The target was a DUF3168 domain-containing protein from Rhizomicrobium, possibly a single domain of a longer chain, and the binder was a helical miniprotein of 73 residues.

Target sequence: MTAPSWALQRAIFAALSADAAVTALIGTRIYDGVPAAAPLPYLVLGESEERDASSDTPATRHALRLTIWSRGGGTREVKEIAGAVIAVLHGAALTLSGHRLIDLAFTSAEYGRQSNGTATRAVLRFSAFTEPF

Starting binder: SNYLSSLLWTLIMMMEDVELGQKLYERMMAAMEEGDEEEMFKVLDEIKAEGPDTEKFKDAYDDFKSALKAELA

A model of the two together, with the target as the first chain:
Amino acid sequence: MTAPSWALQRAIFAALSADAAVTALIGTRIYDGVPAAAPLPYLVLGESEERDASSDTPATRHALRLTIWSRGGGTREVKEIAGAVIAVLHGAALTLSGHRLIDLAFTSAEYGRQSNGTATRAVLRFSAFTEPF
Amino acid sequence: SNYLSSLLWTLIMMMEDVELGQKLYERMMAAMEEGDEEEMFKVLDEIKAEGPDTEKFKDAYDDFKSALKAELA
Repeated sequence: MTAPSWALQRAIFAALSADAAVTALIGTRIYDGVPAAAPLPYLVLGESEERDASSDTPATRHALRLTIWSRGGGTREVKEIAGAVIAVLHGAALTLSGHRLIDLAFTSAEYGRQSNGTATRAVLRFSAFTEPF
Repeated sequence: SNYLSSLLWTLIMMMEDVELGQKLYERMMAAMEEGDEEEMFKVLDEIKAEGPDTEKFKDAYDDFKSALKAELA
């Protein structure tokens, strides 16, 4: 059985990399950690918290943090990418291997610049709820 | 390195078999941690054989393979 976090990451990757608006902006530059030399813009998907949310049945709550890095000079590009990502993921009915996605919801966005001015950043937070089947 | 592991993760995410992808990811990460070059290339061959026949996958595969060889040089 696939771990719920792995199944969820794969489903999110598949949804984002299949979306025309997202791929027009970042291609397939979606990573699980900050890559040292990758071209901007890109998305980092790797940070999450999981906790047991079982009641009558087994369940997992996921707190997801997606980070977008884009070229400096303003927040237009990073906001454009963030909007496309939110549009794909918020309320999405994703197919997970070995798990059922009950809910996937956008919860917050934070925008800023690197202090050296070379990149801009968006931190998107989502909440997800999964059950094994 | 972070770059190498990130390229691997992205490559594995393109595989259609989710359970196999997870196992290949874990094998490659272990081989890289141990410095086991023979195992690294065995896993790399398996990733190529089991991956989809798409240009996006071929590009990601070539990127990872090139980065791996550069790290080992």

The site combined a helical face of the target, carrying W6, Q9, R10 and F13, with nearby loops, including the stretch from T28 to P35. The binder's first helix lay across it, with binder W9 among target Q9, F13, I30, Y31, D32 and L45, and binder M13 against target W6, R10 and F13.

Nothing here was measured: the structures were computed, and every statement about binding was inferred from them. Each trial made two replacements in the template, the best design up to that point.

## Trial 1: E16Y and Y25S

E16Y with Y25S appeared, in the prediction, to impair binding severely. Binder E16, in the loop after the first helix, had grazed target R10, while Y25, in the second helix, had rested against target W6. The variant could not be placed reliably on the target. Losing a negative charge near arginine or an aromatic neighbour for tryptophan could each have contributed.

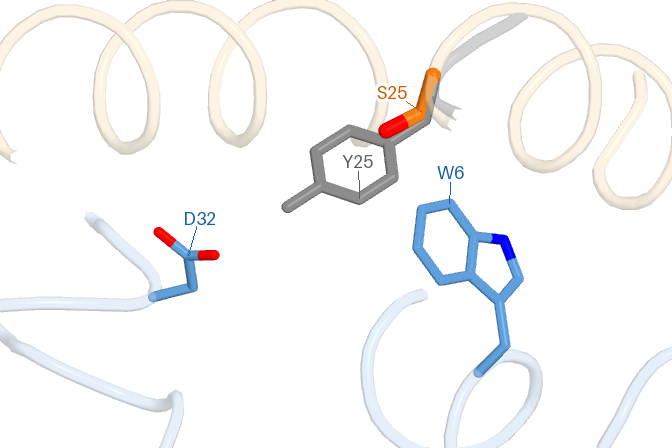
Y25S, laid onto the earlier pose near target W6 and D32, with the old side chain gray, the new one orange and target residues blue. Only one of the repeated predictions is pictured each time, with dashes for its possible hydrogen bonds; a bond that most other predictions lack is treated as absent in the text.

## Trial 2: Y3E and E19D

The Y3E, E19D variant was expected to bind about as well as the template. Near the start of the first helix, glutamate kept the tyrosine's contact with target P35 and added a hydrogen bond to the backbone of target A36. Binder N2 gained one to the backbone of target V34, and D19, like E19, only brushed target M1 and T2. The extra bonds brought no clear advantage, and the template stayed.

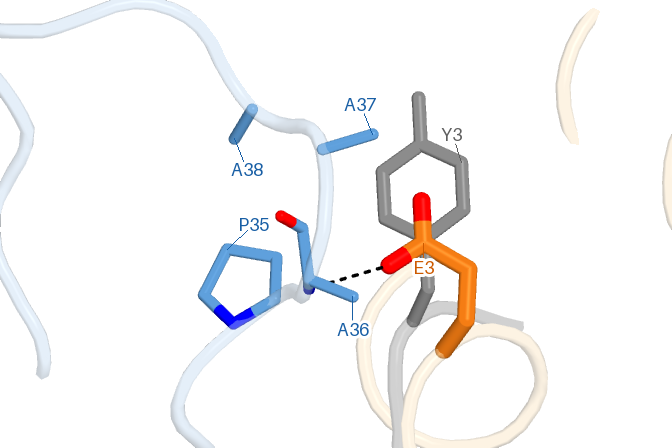
Y3E beside target P35, A36, A37 and A38.

## Trial 3: E16K and Q22E

The E16K, Q22E variant was predicted to lose much of its affinity. Binder Q22, in the second helix, had lain against target W6, and no dependable arrangement emerged for the variant. Lysine may have been repelled by target R10, while glutamate put a charge beside a largely nonpolar ring.

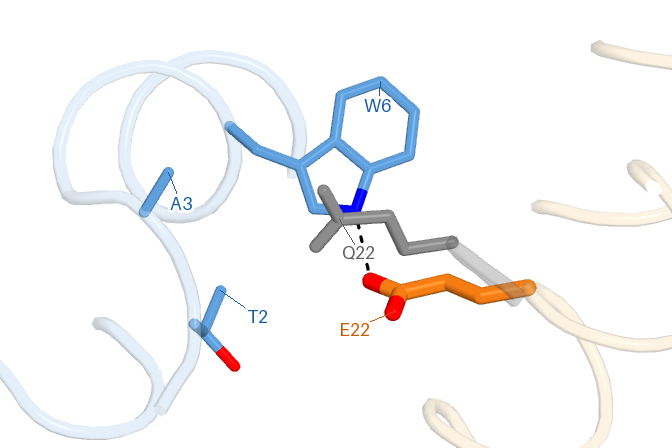
Q22E beside target T2, A3 and W6.

## Trial 4: E16R and Q22L

E16R with Q22L appeared to weaken modelled binding greatly, and the binder's position became uncertain. Leucine could in principle suit target W6, but it lacked glutamine's hydrogen-bonding amide, and arginine again brought positive charge toward target R10. Either could have been responsible.

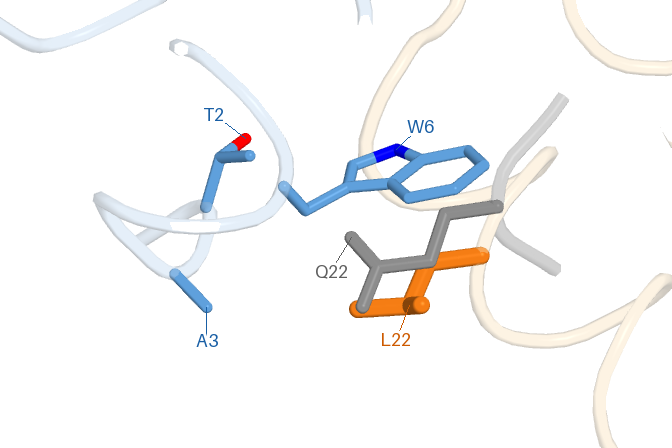
Q22L beside target T2, A3 and W6.

## Trial 5: Y3W and D63A

The Y3W, D63A variant was expected to bind more tightly than the template. Binder Y3 had touched target P35, whereas the larger tryptophan also reached target A37 and A38, plausibly covering more of this nonpolar loop. Position 63, in the binder's fourth helix, made no lasting target contact before or after, though alanine may have favored the helix itself. The two effects could not be separated, and both replacements entered the template.

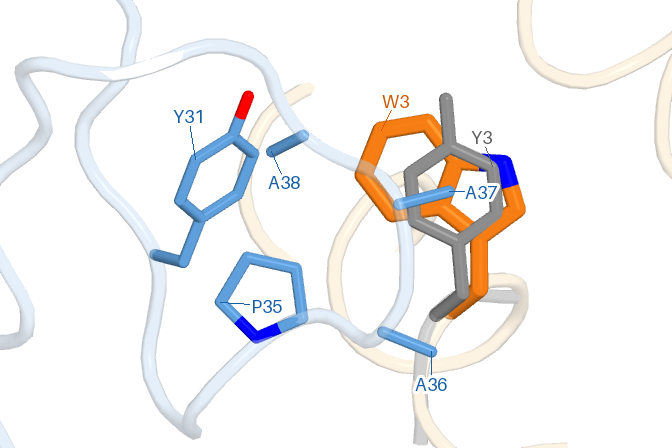
Y3W among target Y31, P35, A36, A37 and A38.

## Trial 6: M14H and K56D

The M14H, K56D variant was predicted to gain affinity. At the end of the first helix, histidine kept methionine's contacts with target F13 and T28, offering a flat ring to the phenylalanine. In the fourth helix, aspartate touched target T28 as lysine had. Binder S6 also recovered a hydrogen bond to target D32 seen in the starting design. With the replaced positions keeping the same partners, the cause was unclear. Both replacements were carried forward.

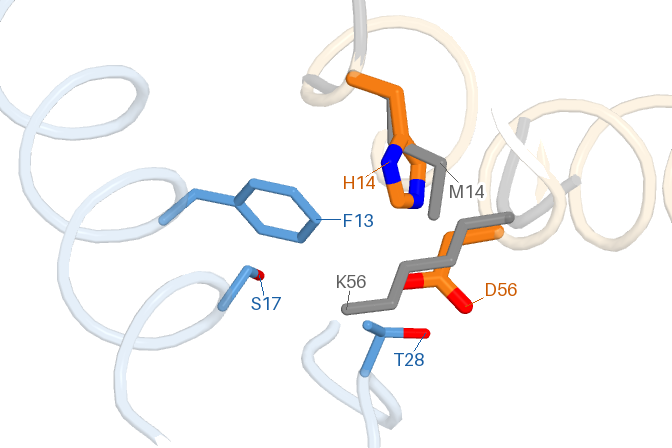
M14H and K56D near target F13, S17 and T28.

## Trial 7: S6L and E19S

S6L with E19S appeared to damage computed binding badly, leaving no trustworthy model of the complex. Binder S6 had been hydrogen bonded to target D32, and E19, in this template, to the backbone of target M1. Leucine could not replace the hydroxyl's bond and added bulk beside a charged residue, while serine may have been too short to reach target M1.

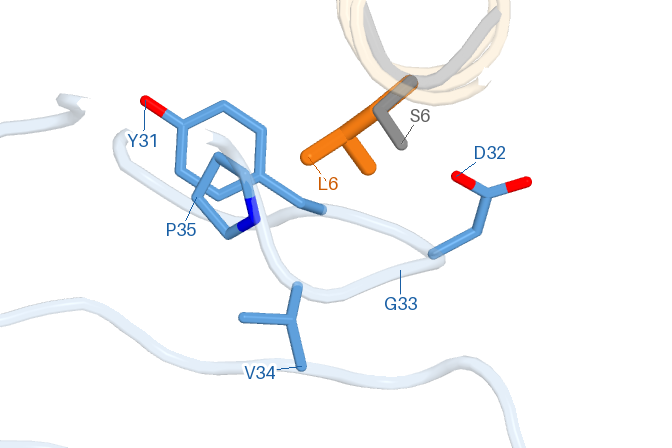
S6L, laid onto the earlier pose beside target Y31, D32, G33, V34 and P35.

## Trial 8: Y25L and D56Q

The Y25L, D56Q variant was expected to bind far less tightly than the template. Binder Y25 had leaned on target W6, and D56 on target T28, but the variant found no convincing placement. Leucine stayed hydrophobic without supplying tyrosine's broad ring, which may have mattered, although lengthening and neutralizing residue 56 could also have contributed.

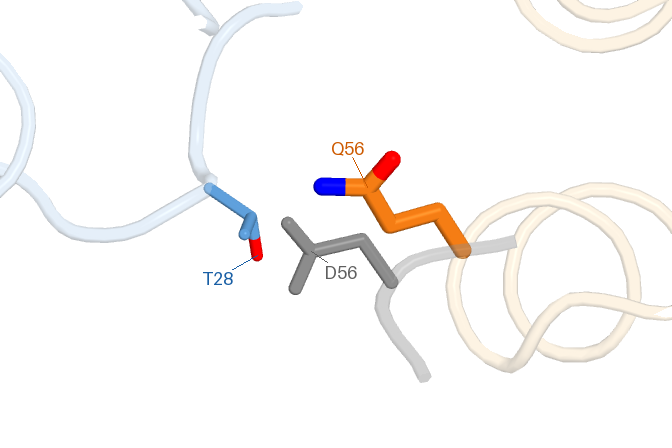
D56Q beside target T28.

## Trial 9: E19D and Q22H

The E19D, Q22H variant was predicted to suffer a large loss of affinity, and its docking was unreliable. Aspartate shortened the binder side chain that had bonded to the backbone of target M1, and histidine put a rigid ring against target W6 in place of a flexible amide. E19D had been tolerated in trial 2, casting suspicion on Q22H, though the template and accompanying replacement differed.

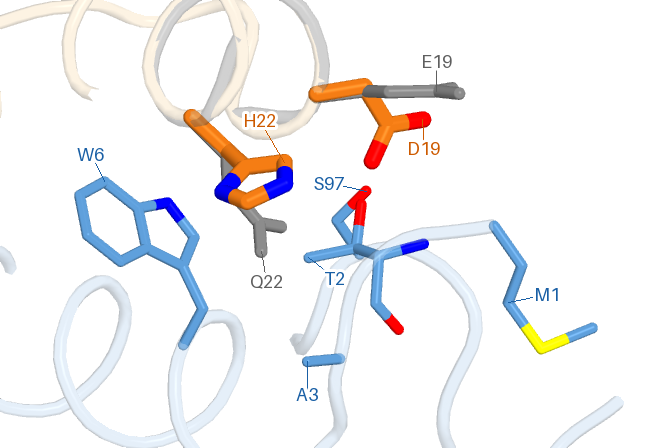
Q22H and E19D, laid onto the earlier pose near target M1, T2, A3, W6 and S97.

## Trial 10: W3E and I12L

W3E with I12L appeared to improve predicted binding. Binder W3 had lain against target P35 and A36, whereas glutamate only skimmed A36, so a large ring was evidently dispensable there. In the first helix, leucine kept isoleucine's contact with target W6. Binder M13 gained contact with target Q9, and H14 lost contact with target T28. Leucine generally suits helices better than isoleucine and may have seated this one better, but it was not tested alone. The pair became part of the template.

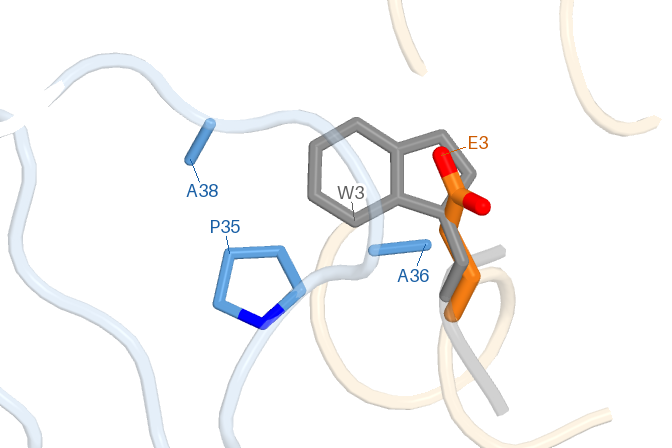
W3E beside target P35, A36 and A38.

## Trial 11: V18D and E19Y

The V18D, E19Y variant was expected to bind much more weakly than the template. Binder V18 had nestled against target R10 and S97, with a backbone hydrogen bond to target W6. Aspartate gave up that bond but formed a salt bridge with R10 and a hydrogen bond to the backbone of S97. Tyrosine traded E19's bond to target M1 for contact with M1 and T2 and a backbone bond to T2.

Meanwhile, binder S6 lost its bond to target D32, and binder W9 and T10 both lost hold of target I30. The new interactions seemed to come at the expense of the first helix's fit.

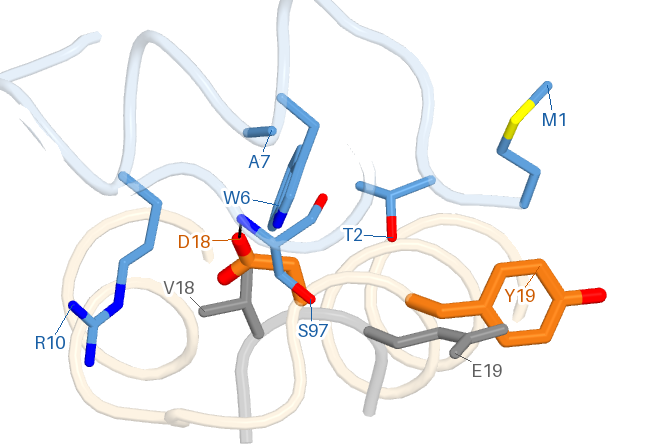
V18D and E19Y among target M1, T2, W6, A7, R10 and S97.

## Trial 12: H14S and D56G

The H14S, D56G variant was predicted to lose affinity sharply. Serine abandoned histidine's contact with target F13 and only grazed target R10, while glycine lost aspartate's faint contact with target T28. Binder E19 and Q22 gained contacts with target M1 and A3, respectively, but binder W9 separated from target W6 and I30, and the S6 bond to target D32 vanished. Less cover for F13, or a helix loosened by glycine, might have unsettled the interface.

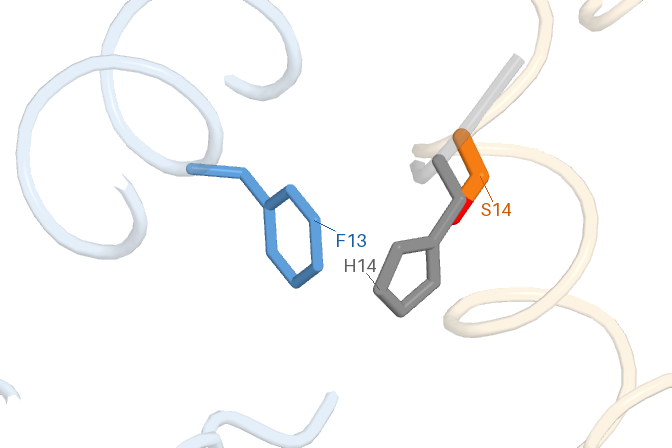
H14S beside target F13.

## Trial 13: E3L and V18A

E3L with V18A appeared to reduce modelled binding considerably. Leucine made only glancing contact with target P35 and A36, little more than glutamate had. Alanine kept the backbone bond to target W6 and the contact with R10, but no longer reached S97. A backbone hydrogen bond to target R10 also passed from binder M13 to E16, and binder E19 gained contact with target M1. Valine's branched side chain may have filled a space that alanine could not.

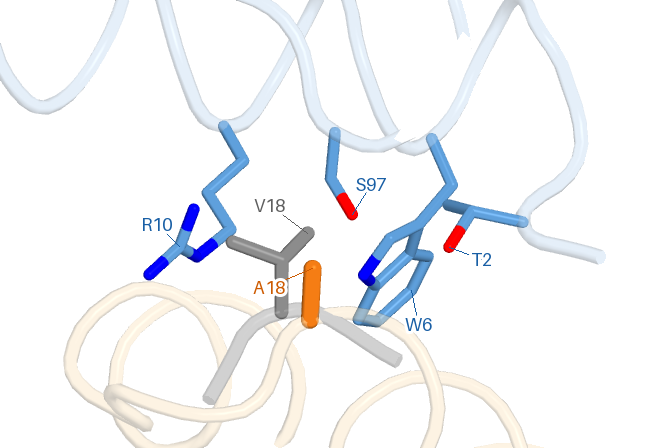
V18A among target T2, W6, R10 and S97.

## Trial 14: E3K and Q22N

The E3K, Q22N variant was expected to bind far more weakly than the template, and its pose could not be trusted. In the template, binder Q22 touched target T2 and W6 and hydrogen bonded to the backbone of target A3. Asparagine's shorter amide may have fallen out of reach. Binder E3 had scarcely met target A36, so the contacts said little about its charge reversal.

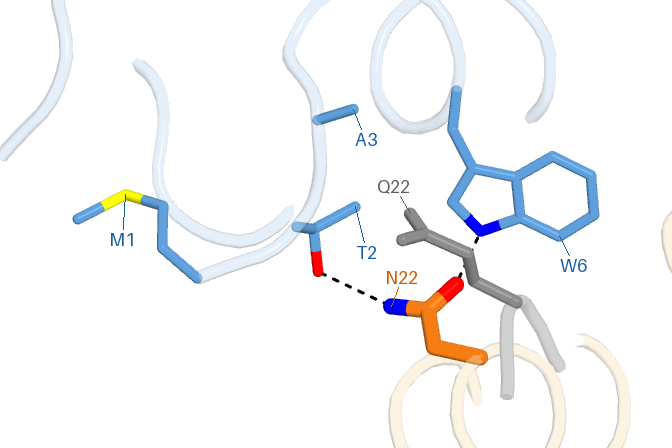
Q22N near target M1, T2, A3 and W6.

## Trial 15: E3W and Y25N

The E3W, Y25N variant was predicted to have much lower affinity. Tryptophan merely brushed target V34, in place of glutamate's light contact with A36, and asparagine still touched target W6. Binder S6 switched its bond from the side chain of target D32 to its backbone, binder W9 lost target I30, and binder M13 lost target Q9, although D56 settled against target T28. Since earlier templates had accommodated W3, losing the tyrosine ring was the likelier cause.

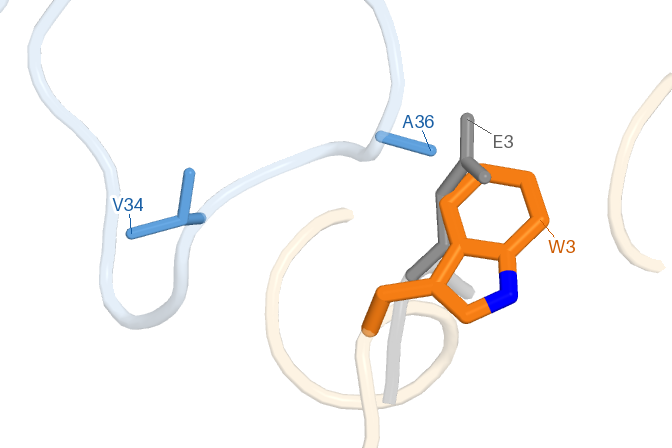
E3W near target V34 and A36.

## Trial 16: L12G and Y25D

L12G with Y25D appeared to impair computed binding heavily, and no credible complex was obtained. Both binder residues had pressed against target W6. Glycine removed one side chain and probably weakened the first helix, while aspartate exchanged an aromatic surface for a charge, so the tryptophan stood to lose two neighbours at once.

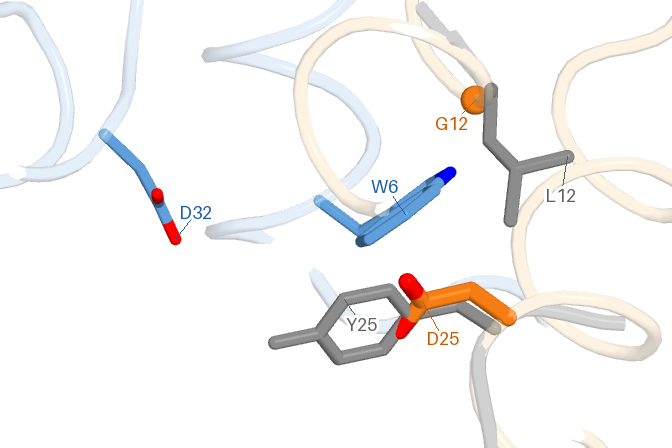
Y25D and L12G, laid onto the earlier pose near target W6 and D32.

## Trial 17: S6Y and H14L

The S6Y, H14L variant was expected to bind much less tightly than the template, with no well-defined placement. Binder S6 had hydrogen bonded to target D32 and the backbone of G33. Tyrosine kept a hydroxyl but held it much farther out, and may have crowded the loop. Leucine also changed the shape facing target F13, although nonpolar methionine had been accommodated there earlier.

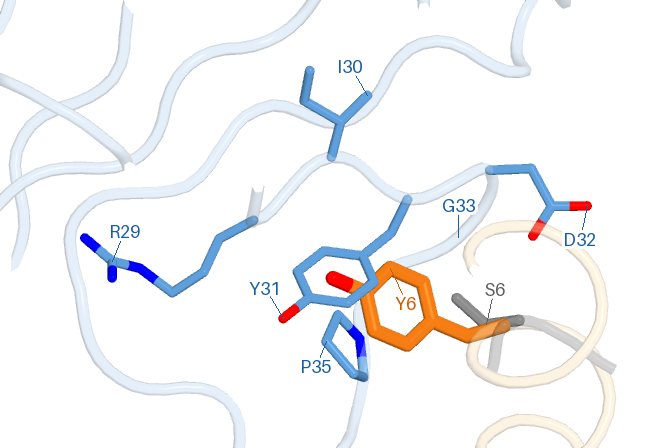
S6Y, laid onto the earlier pose near target R29, I30, Y31, D32, G33 and P35.

## Trial 18: M15P and E16D

The M15P, E16D variant was predicted to lose a great deal of affinity, and its orientation remained unresolved. Binder M15 had made a backbone hydrogen bond to target R10, which E16 lightly touched. Proline may have distorted the loop presenting that backbone. Aspartate preserved the negative charge, so charge alone could not explain this result.

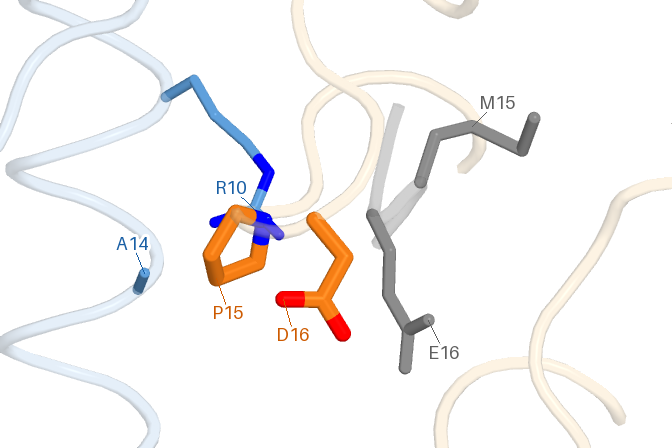
M15P and E16D, laid onto the earlier pose near target R10 and A14.

## What the predictions favored

The best design came from trial 10 and differed from the start by Y3E, I12L, M14H, K56D and D63A. Its modelled interface was confident, and its predicted binding was far better than that of the starting binder.

Final binder: SNELSSLLWTLLMHMEDVELGQKLYERMMAAMEEGDEEEMFKVLDEIKAEGPDTEDFKDAYDAFKSALKAELA

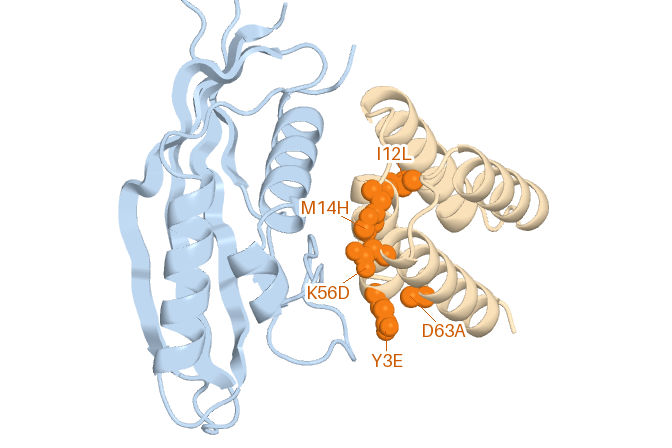
The whole final complex, with the target pale blue, the binder pale orange and side chains that differ from the start as orange spheres.

The predictions favored an interface centred on binder W9 and M13, large hydrophobic side chains against the target's helical face, with T10 bonded to the backbone of target I30. These three were never replaced, so their importance was inferred from contacts. Around target W6, the preferred binder residues were aliphatic L12, aromatic Y25 and Q22, whose amide could reach the target backbone. Small, polar S6 suited target D32 and G33, H14 covered target F13, and nonpolar V18 fitted against target R10 and S97. Binder E19 reached target M1, and the loop carrying M15 and E16 met target R10. Position 3 accommodated both aromatic and acidic residues.

Because replacements came in pairs, the warnings for individual positions remained tentative. The predictions argued against bulk at binder position 6, small residues at 12, 14 and 18, proline at 15, and replacing E16, Q22 or Y25. They also disfavored new contacts, even a salt bridge, that came with a loosening of the first helix from target I30 and D32.